Substitutions in a nanobody against an EGF-like domain-containing protein

The target is an EGF-like domain-containing protein from leotiomyceta, possibly a single domain of it.

Target sequence: MQLSIFTLALVAVSGTQAATHEAAACVSNRVSSPMGGTAWSVSYNWQTTYEVLADATECACNYYKARNKGSEWWNTCPDCTFDGTVCNSPEGHIGGDEMEYYCKELCGAQGSEAD

Starting nanobody, numbered sequentially along the chain: AVQLQASGGGFVQPGGSLRLSCAASGFLSSSDIDGWFRQAPGKEREFVSAISGSDGSTYYADSVKGRFTISRDNSKNTVYLQMNSLRAEDTATYYCARIVVFGSRYRVPNVALAVWGQGTQVTVSS

Predicted starting complex, target first:
């Protein structure tokens, strides 16, 4: 799906900075250094690993899907679907601040990560 | 929520073999990567092996290359680690993980997200 609404906001080229997301998870603030510096991690160009709290992610995904207040695109997430590991929104409804709130304040996680 | 259960650990003499299994239960989603990690007492958890779900590519730490073989049986939702020619240095708690890598659109470098299973103990001692 070409989300022309966000490309319209991209009129300023920086529209992706406050972007909504198509996937997010609740995490701990845990960082695992053993995954960095391997041939595998170099292939994926990453050094930071977060532990997914799958039950918290499901909890947050359900809260976001049930939200019916607010008029902004990221205020609700009618297409939020938990896949066993992450919360997905194919139409890009997930706001970083909203997901962080659900993960930390309602579902007991340490924070959130989004794509 | 996905749950991972590692099993197959035990006591073995140097030169011996063990096969570890990691079964997924509960909610099961597609994953690009499944991996094995290990942690010896007083040390950081370290990478052992990984297998990509999308194309079957396998990866190994230098310390286990040639001795360990990772495989996946999709019909059983199970990943295996065949460990041959075991050494005392392989003594550790072994953990399996499902790994999702969030891509470059918003992150450079990328970020890995891991779901960890319970560990299984491998002890190699004469």
């Amino acid at each position: 799906m070409q989300l022309s609404i966000f490309t319209l906001a991209l009129v300023a080229v920086s529209g992706t900075q406050a972007a909504t997301h198509e996937a997010a998870a609740c995490v701990s603030n845990r960082v695992s250094s053993p995954m960095g510096g391997t041939a595998w991690s170099v292939s994926y160009n990453w050094q930071t690993t977060y532990e997914v709290l799958a039950d918290a992610t499901e909890c947050a995904c359900n809260y976001y899907k049930a939200r019916n207040k607010g008029s902004e695109w990221w205020n609700t997430c009618p297409d939020c679907t938990f896949d066993g590991t992450v919360c997905n929104s194919p139409e890009g409804h997930i706001g970083g601040d909203e997901m962080e709130y659900y993960c930390k304040e309602l579902c007991g996680a340490q924070g959130s990560e989004a794509d | 929520a996905v749950q991972l259960q590692a099993s197959g650990g035990g006591f073995v003499q140097p030169g011996g073999s063990l096969r570890l299994s990691c079964a997924a239960s509960g909610f099961l989603s597609s994953s690009d990567i499944d991996g094995w990690f290990r942690q010896a007492p007083g040390k950081e958890r370290e990478f052992v092996s990984a297998i990509s779900g999308s194309d079957g590519s396998t990866y190994y730490a230098d310390s286990v290359k040639g001795r360990f073989t990772i495989s996946r049986d999709n019909s059983k939702n199970t990943v295996y680690l065949q460990m041959n020619s075991l050494r005392a240095e392989d003594t550790a708690t072994y953990y399996c993980a499902r790994i999702v890598v969030f891509g470059s659109r918003y992150r450079v470098p990328n970020v890995a997200l891991a779901v960890w299973g319970q560990g299984t103990q491998v002890t190699v001692s004469s």

However plausible, the structures and binding effects described here are predictions, not measurements.

The first design is F102K+R107K+N110S, all in the binder's CDR3. Phe102 lies against target Ala23, Ala24 and Glu113 to Asp115, Arg107 forms a salt bridge with target Glu113, and Asn110 touches target Trp46. If these substitutions are applied, predicted binding goes down sharply. The nanobody can no longer be placed reliably, perhaps partly because lysine is a poor replacement for a ring beside alanine methyl groups.

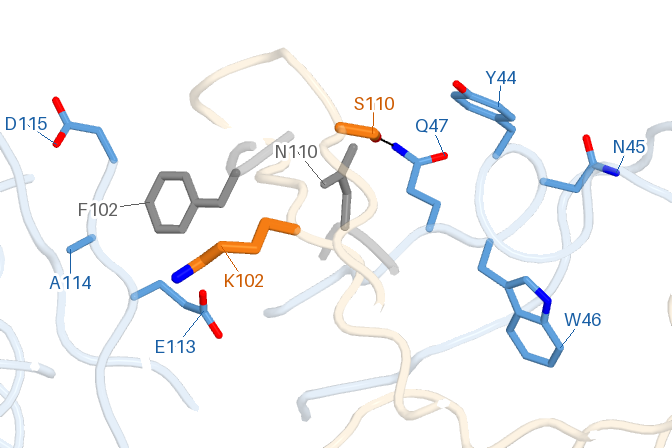
F102K+N110S near target Trp46 and Glu113 to Asp115, with old side chains gray, new ones orange and target residues blue. The close-ups each come from a single predicted structure, whose polar contacts are dashed; the text follows the consensus of the predictions, so the two can differ.

A114G+V115S alters binder Ala114, whose backbone hydrogen-bonds to target Tyr50 and Val52, and Val115, which rests on that same valine. The predicted effect on binding is strongly negative. No dependable pose emerges. Glycine may loosen the backbone pairing, while serine gives up a nonpolar contact.

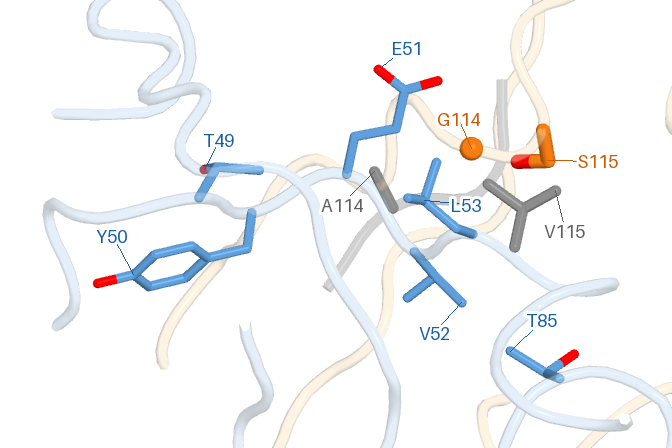
A114G+V115S laid onto the parent's pose, beside target Thr49 to Leu53.

F102R+P109D replaces the ring beside target Ala23 and Ala24 and the proline touching target Asn45. The variant is predicted to bind far less strongly than the parent sequence. Its position is uncertain, but putting charges at nonpolar contacts could carry a desolvation cost.

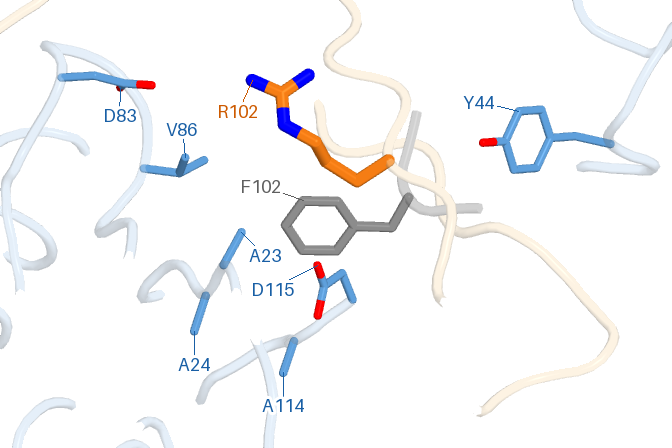
F102R with target Ala23, Ala24, Ala114 and Asp115.

S29Y+V101M changes Ser29 in CDR1, which grazes target Asp83, and Val101, which grazes target Trp46. Following these substitutions, the modelled complex shows impaired binding. Both side chains grow, but without a trustworthy pose, crowding is only a guess.

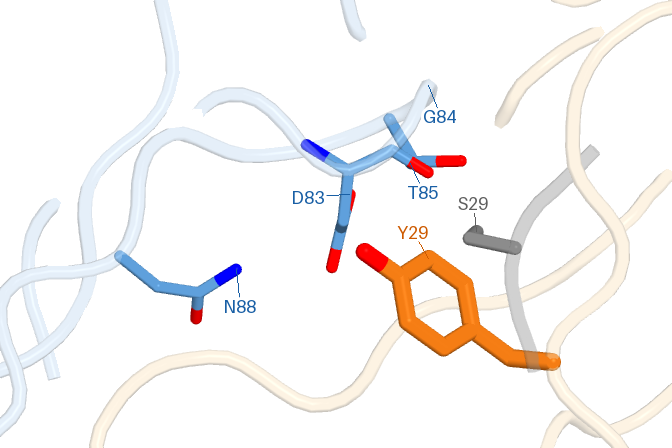
S29Y laid onto the parent's pose, near target Asp83 to Thr85.

Y106L+P109F replaces the tyrosine against target Ala19 and His21 and the proline against target Asn45. Edited this way, the binder is expected to bind less strongly. The new contacts are unresolved, though losing proline's backbone restraint may matter.

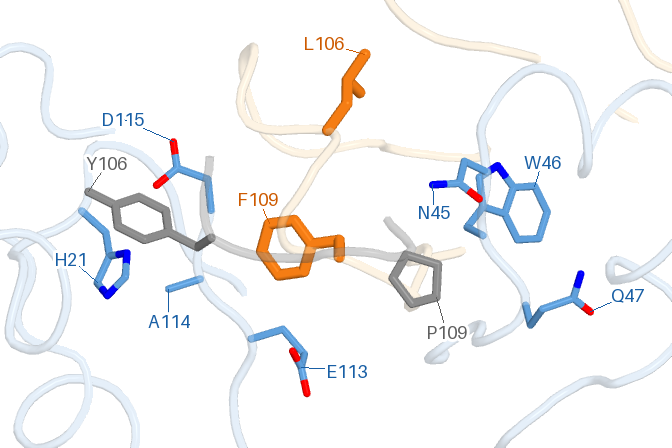
Y106L+P109F laid onto the parent's pose, with target His21, Asn45 and Trp46.

A50S+F102W+Y106K changes Ala50 in CDR2, which just reaches target Trp40, along with Phe102 by target Ala23 and Tyr106 by target His21. The calculation estimates that this diminishes binding. Tryptophan may be too bulky here, but there is no reliable structure to separate the three effects.

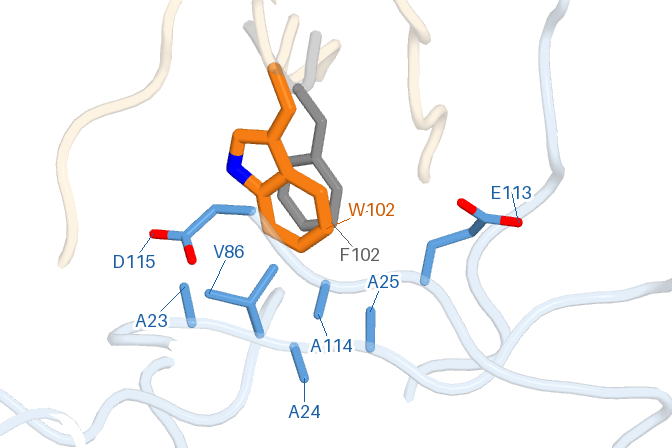
F102W with target Ala23 to Ala25, Val86 and Glu113 to Asp115.

Y59I+A112N replaces Tyr59, which leans on target Trp40, and Ala112, which touches target Trp46 and Thr49 while pairing with the backbone of Thr48 and Tyr50. With these substitutions, predicted binding goes down steeply. The placement is unclear. A polar amide may fit badly beside Trp46, and isoleucine offers Trp40 no aromatic partner.

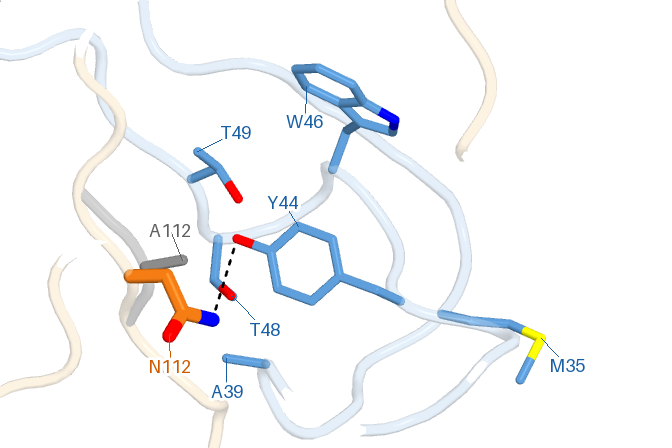
A112N among target Met35, Trp46, Thr48 and Thr49.

F102H+R105E alters the ring lying on target Glu113 to Asp115 and an arginine with no persistent target contact. The computed effect on binding is strongly negative. No clear pose results. Histidine is more polar than phenylalanine, and glutamate could be unwelcome near this acidic stretch.

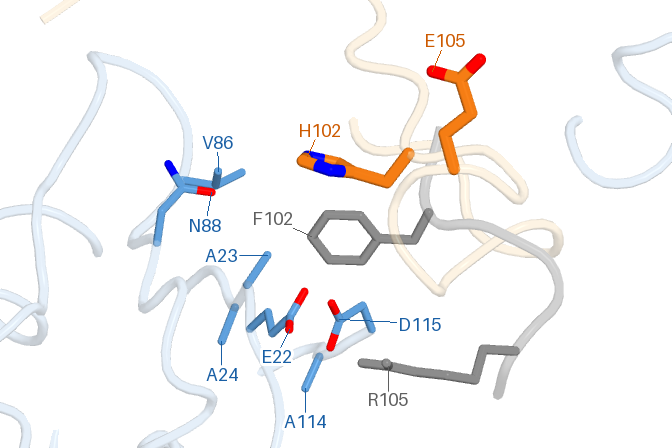
F102H+R105E with target Glu22 to Ala24, Ala114 and Asp115.

V101W+N110T changes two binder neighbours of target Trp46, the valine touching it only lightly. This variant is predicted to bind much less strongly than the parent sequence, still the starting nanobody. Its contacts cannot be assigned, though a second indole might crowd Trp46.

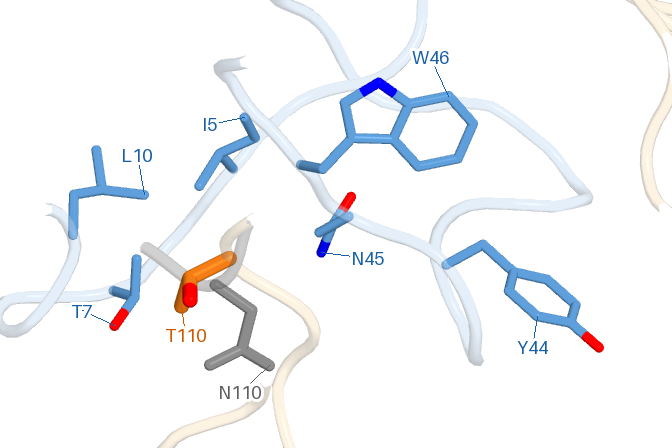
N110T near target Tyr44, Asn45 and Trp46.

F102L+N110P replaces the phenylalanine spanning target Ala23, Ala24 and the C-terminus, and the asparagine on target Trp46. Following these substitutions, the modelled complex shows improved binding. Leu102 retains target Ala114 and Asp115, and Pro110 rests on target Asn45. Leucine keeps the contact nonpolar and consecutive prolines may stiffen the loop, though neither substitution can be credited alone. This becomes the parent sequence.

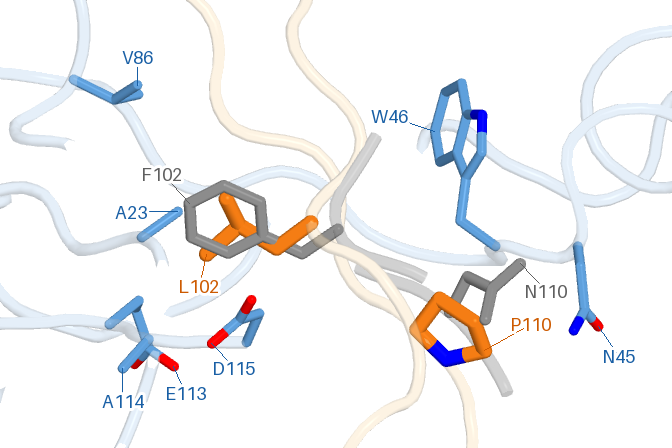
F102L+N110P with target Asn45, Trp46, Ala114 and Asp115.

Next comes I33S+L102S+R107N. Ile33 in CDR1 contacts target Trp40 and Tyr44, Leu102 covers target Ala114 and Asp115, and Arg107 pairs with target Glu113 and hydrogen-bonds to the backbone of target Ala114. So edited, the binder is expected to bind far less strongly. It has no well-defined pose, plausibly because hydrophobic surface and a salt bridge are lost together.

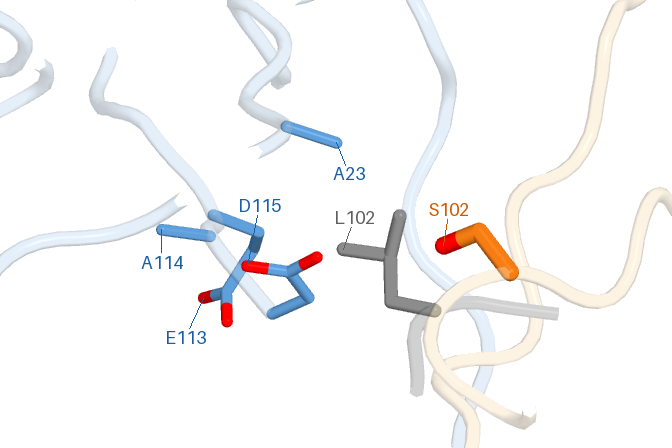
L102S beside target Ala23 and Glu113 to Asp115.

S52K+Y106V changes Ser52 in CDR2, which brushes target Tyr44, and Tyr106, which lies on target His21. Binding is estimated to diminish. Neither new residue keeps a consistent hold on the target, while binder Leu113 gains contact with target Tyr50. These shifts do not clearly explain the loss.

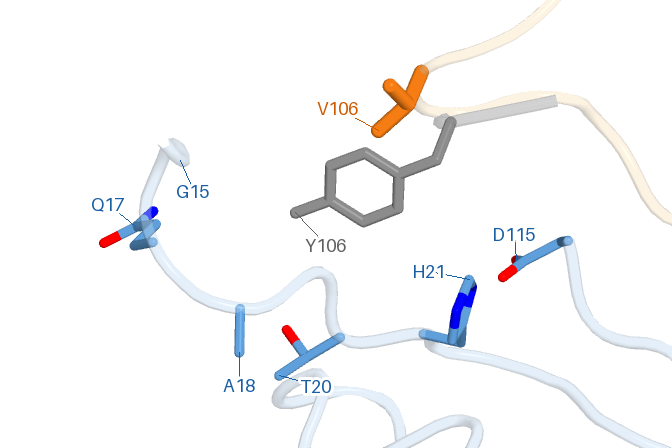
Y106V with target Thr20, His21 and Asp115.

I33D+L102I+R105N alters Ile33 on target Trp40 and Tyr44, Leu102 on the target's C-terminus, and Arg105, which skims target Thr20 to Glu22 and Gly92. If these substitutions are made, predicted binding falls a long way. The pose is unreliable. A carboxylate against aromatic rings is a likely liability, and isoleucine's branching may also matter.

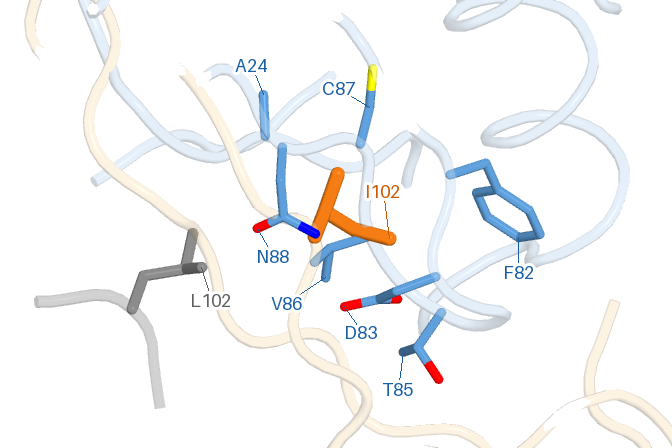
L102I laid onto the parent's pose, with target Ala24, Thr85 and Val86.

L28T+A114I changes Leu28 in CDR1, which has no regular partner, and binder Ala114, paired through its backbone with target Tyr50 and Val52. The predicted effect on binding is positive. Ile114 keeps those hydrogen bonds and adds contact with target Thr49, while Thr28 grazes target Asp83. Elsewhere, binder Leu113 gains target Tyr50 and Ile33 eases away from target Trp40. Isoleucine favors an extended backbone and may support the pairing, although it is not tested alone. Both substitutions join the parent sequence.

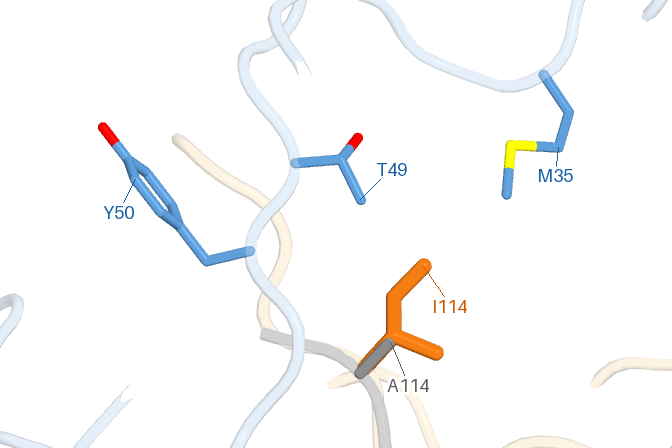
A114I with target Met35, Thr49 and Tyr50.

A112T+I114F alters binder Ala112, backbone-bonded to target Thr48 and Tyr50, and Ile114, which sits on target Thr49. The variant is predicted to bind far less strongly than the parent sequence. Yet the backbone bonds persist, both new side chains touch Thr49, Thr112 hydrogen-bonds to target Gln47, and binder Val111 reaches target Glu113. The contacts do not account for the drop; a buried hydroxyl or an oversized ring might.

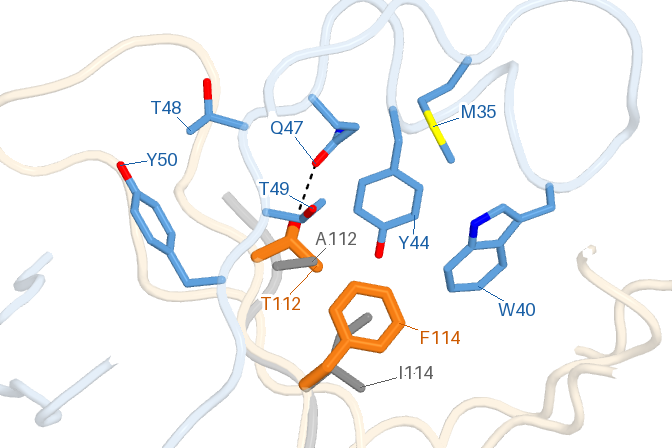
A112T+I114F with target Met35 and Gln47 to Tyr50.

I33F+Y106S+A112V changes Ile33, now only brushing target Trp40, Tyr106, loosely touching target Ala19 to His21, and Ala112, backbone-bonded to target Thr48 and Tyr50. The calculation estimates that this boosts binding. Phe33 meets target Trp40, Tyr44 and Trp46, and Ser106 grazes target Asp115. Val112 contacts target Trp46 and Thr49, keeping the backbone bond to Tyr50 but not Thr48. Binder Arg98 gains a hydrogen bond to target Thr85, Leu102 reaches target Ala23 and Arg107 touches target Asp115, while binder Ala1 releases target Ala54, Asp55 and Glu58. Fuller nonpolar packing around the target's aromatic rings probably helps, and all three substitutions are kept.

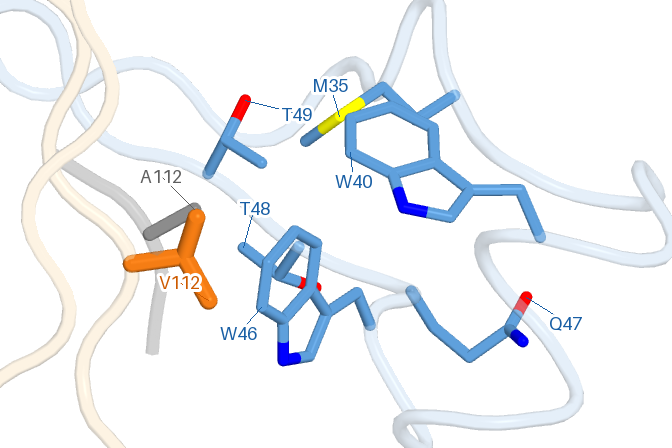
A112V with target Met35, Trp40, Trp46 and Thr49.

The best design overall is thus L28T+I33F+F102L+Y106S+N110P+A112V+A114I. It is predicted to bind far better than the starting nanobody, with moderate confidence in the modelled interface.

Final sequence: AVQLQASGGGFVQPGGSLRLSCAASGFTSSSDFDGWFRQAPGKEREFVSAISGSDGSTYYADSVKGRFTISRDNSKNTVYLQMNSLRAEDTATYYCARIVVLGSRSRVPPVVLIVWGQGTQVTVSS

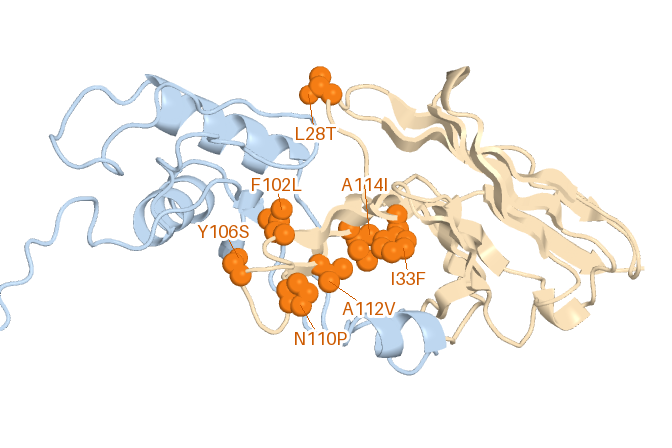
The whole final complex, with the target pale blue, the binder pale orange and side chains that differ from the start as orange spheres.

The predictions favor a binder that covers target Trp40, Tyr44 and Trp46 with aromatic and aliphatic side chains, here Phe33, Phe47, Tyr59, Ile99, Val101 and Val112. They also favor a CDR3 stretch that pairs its backbone with target Tyr50 and Val52 and carries medium-sized nonpolar residues from 112 to 115. At the target's C-terminus, the preferred arrangement is binder Leu102 with Arg107, followed in the loop by prolines at 109 and 110. Binder Thr28, Ser29 and Arg98 supply hydrogen bonds to target Asp83 and Thr85, whereas position 106 can do without its ring.

Designs fare worse in the predictions when they carry polar or charged residues at binder positions 33, 102 or 112, glycine or phenylalanine at 114, or replacements for Arg107 or Pro109. Nonpolar character alone is no guarantee, since designs with tryptophan or isoleucine at 102, or larger residues at 101, also lose ground. Every substitution is tested alongside others, so each of these preferences remains an inference.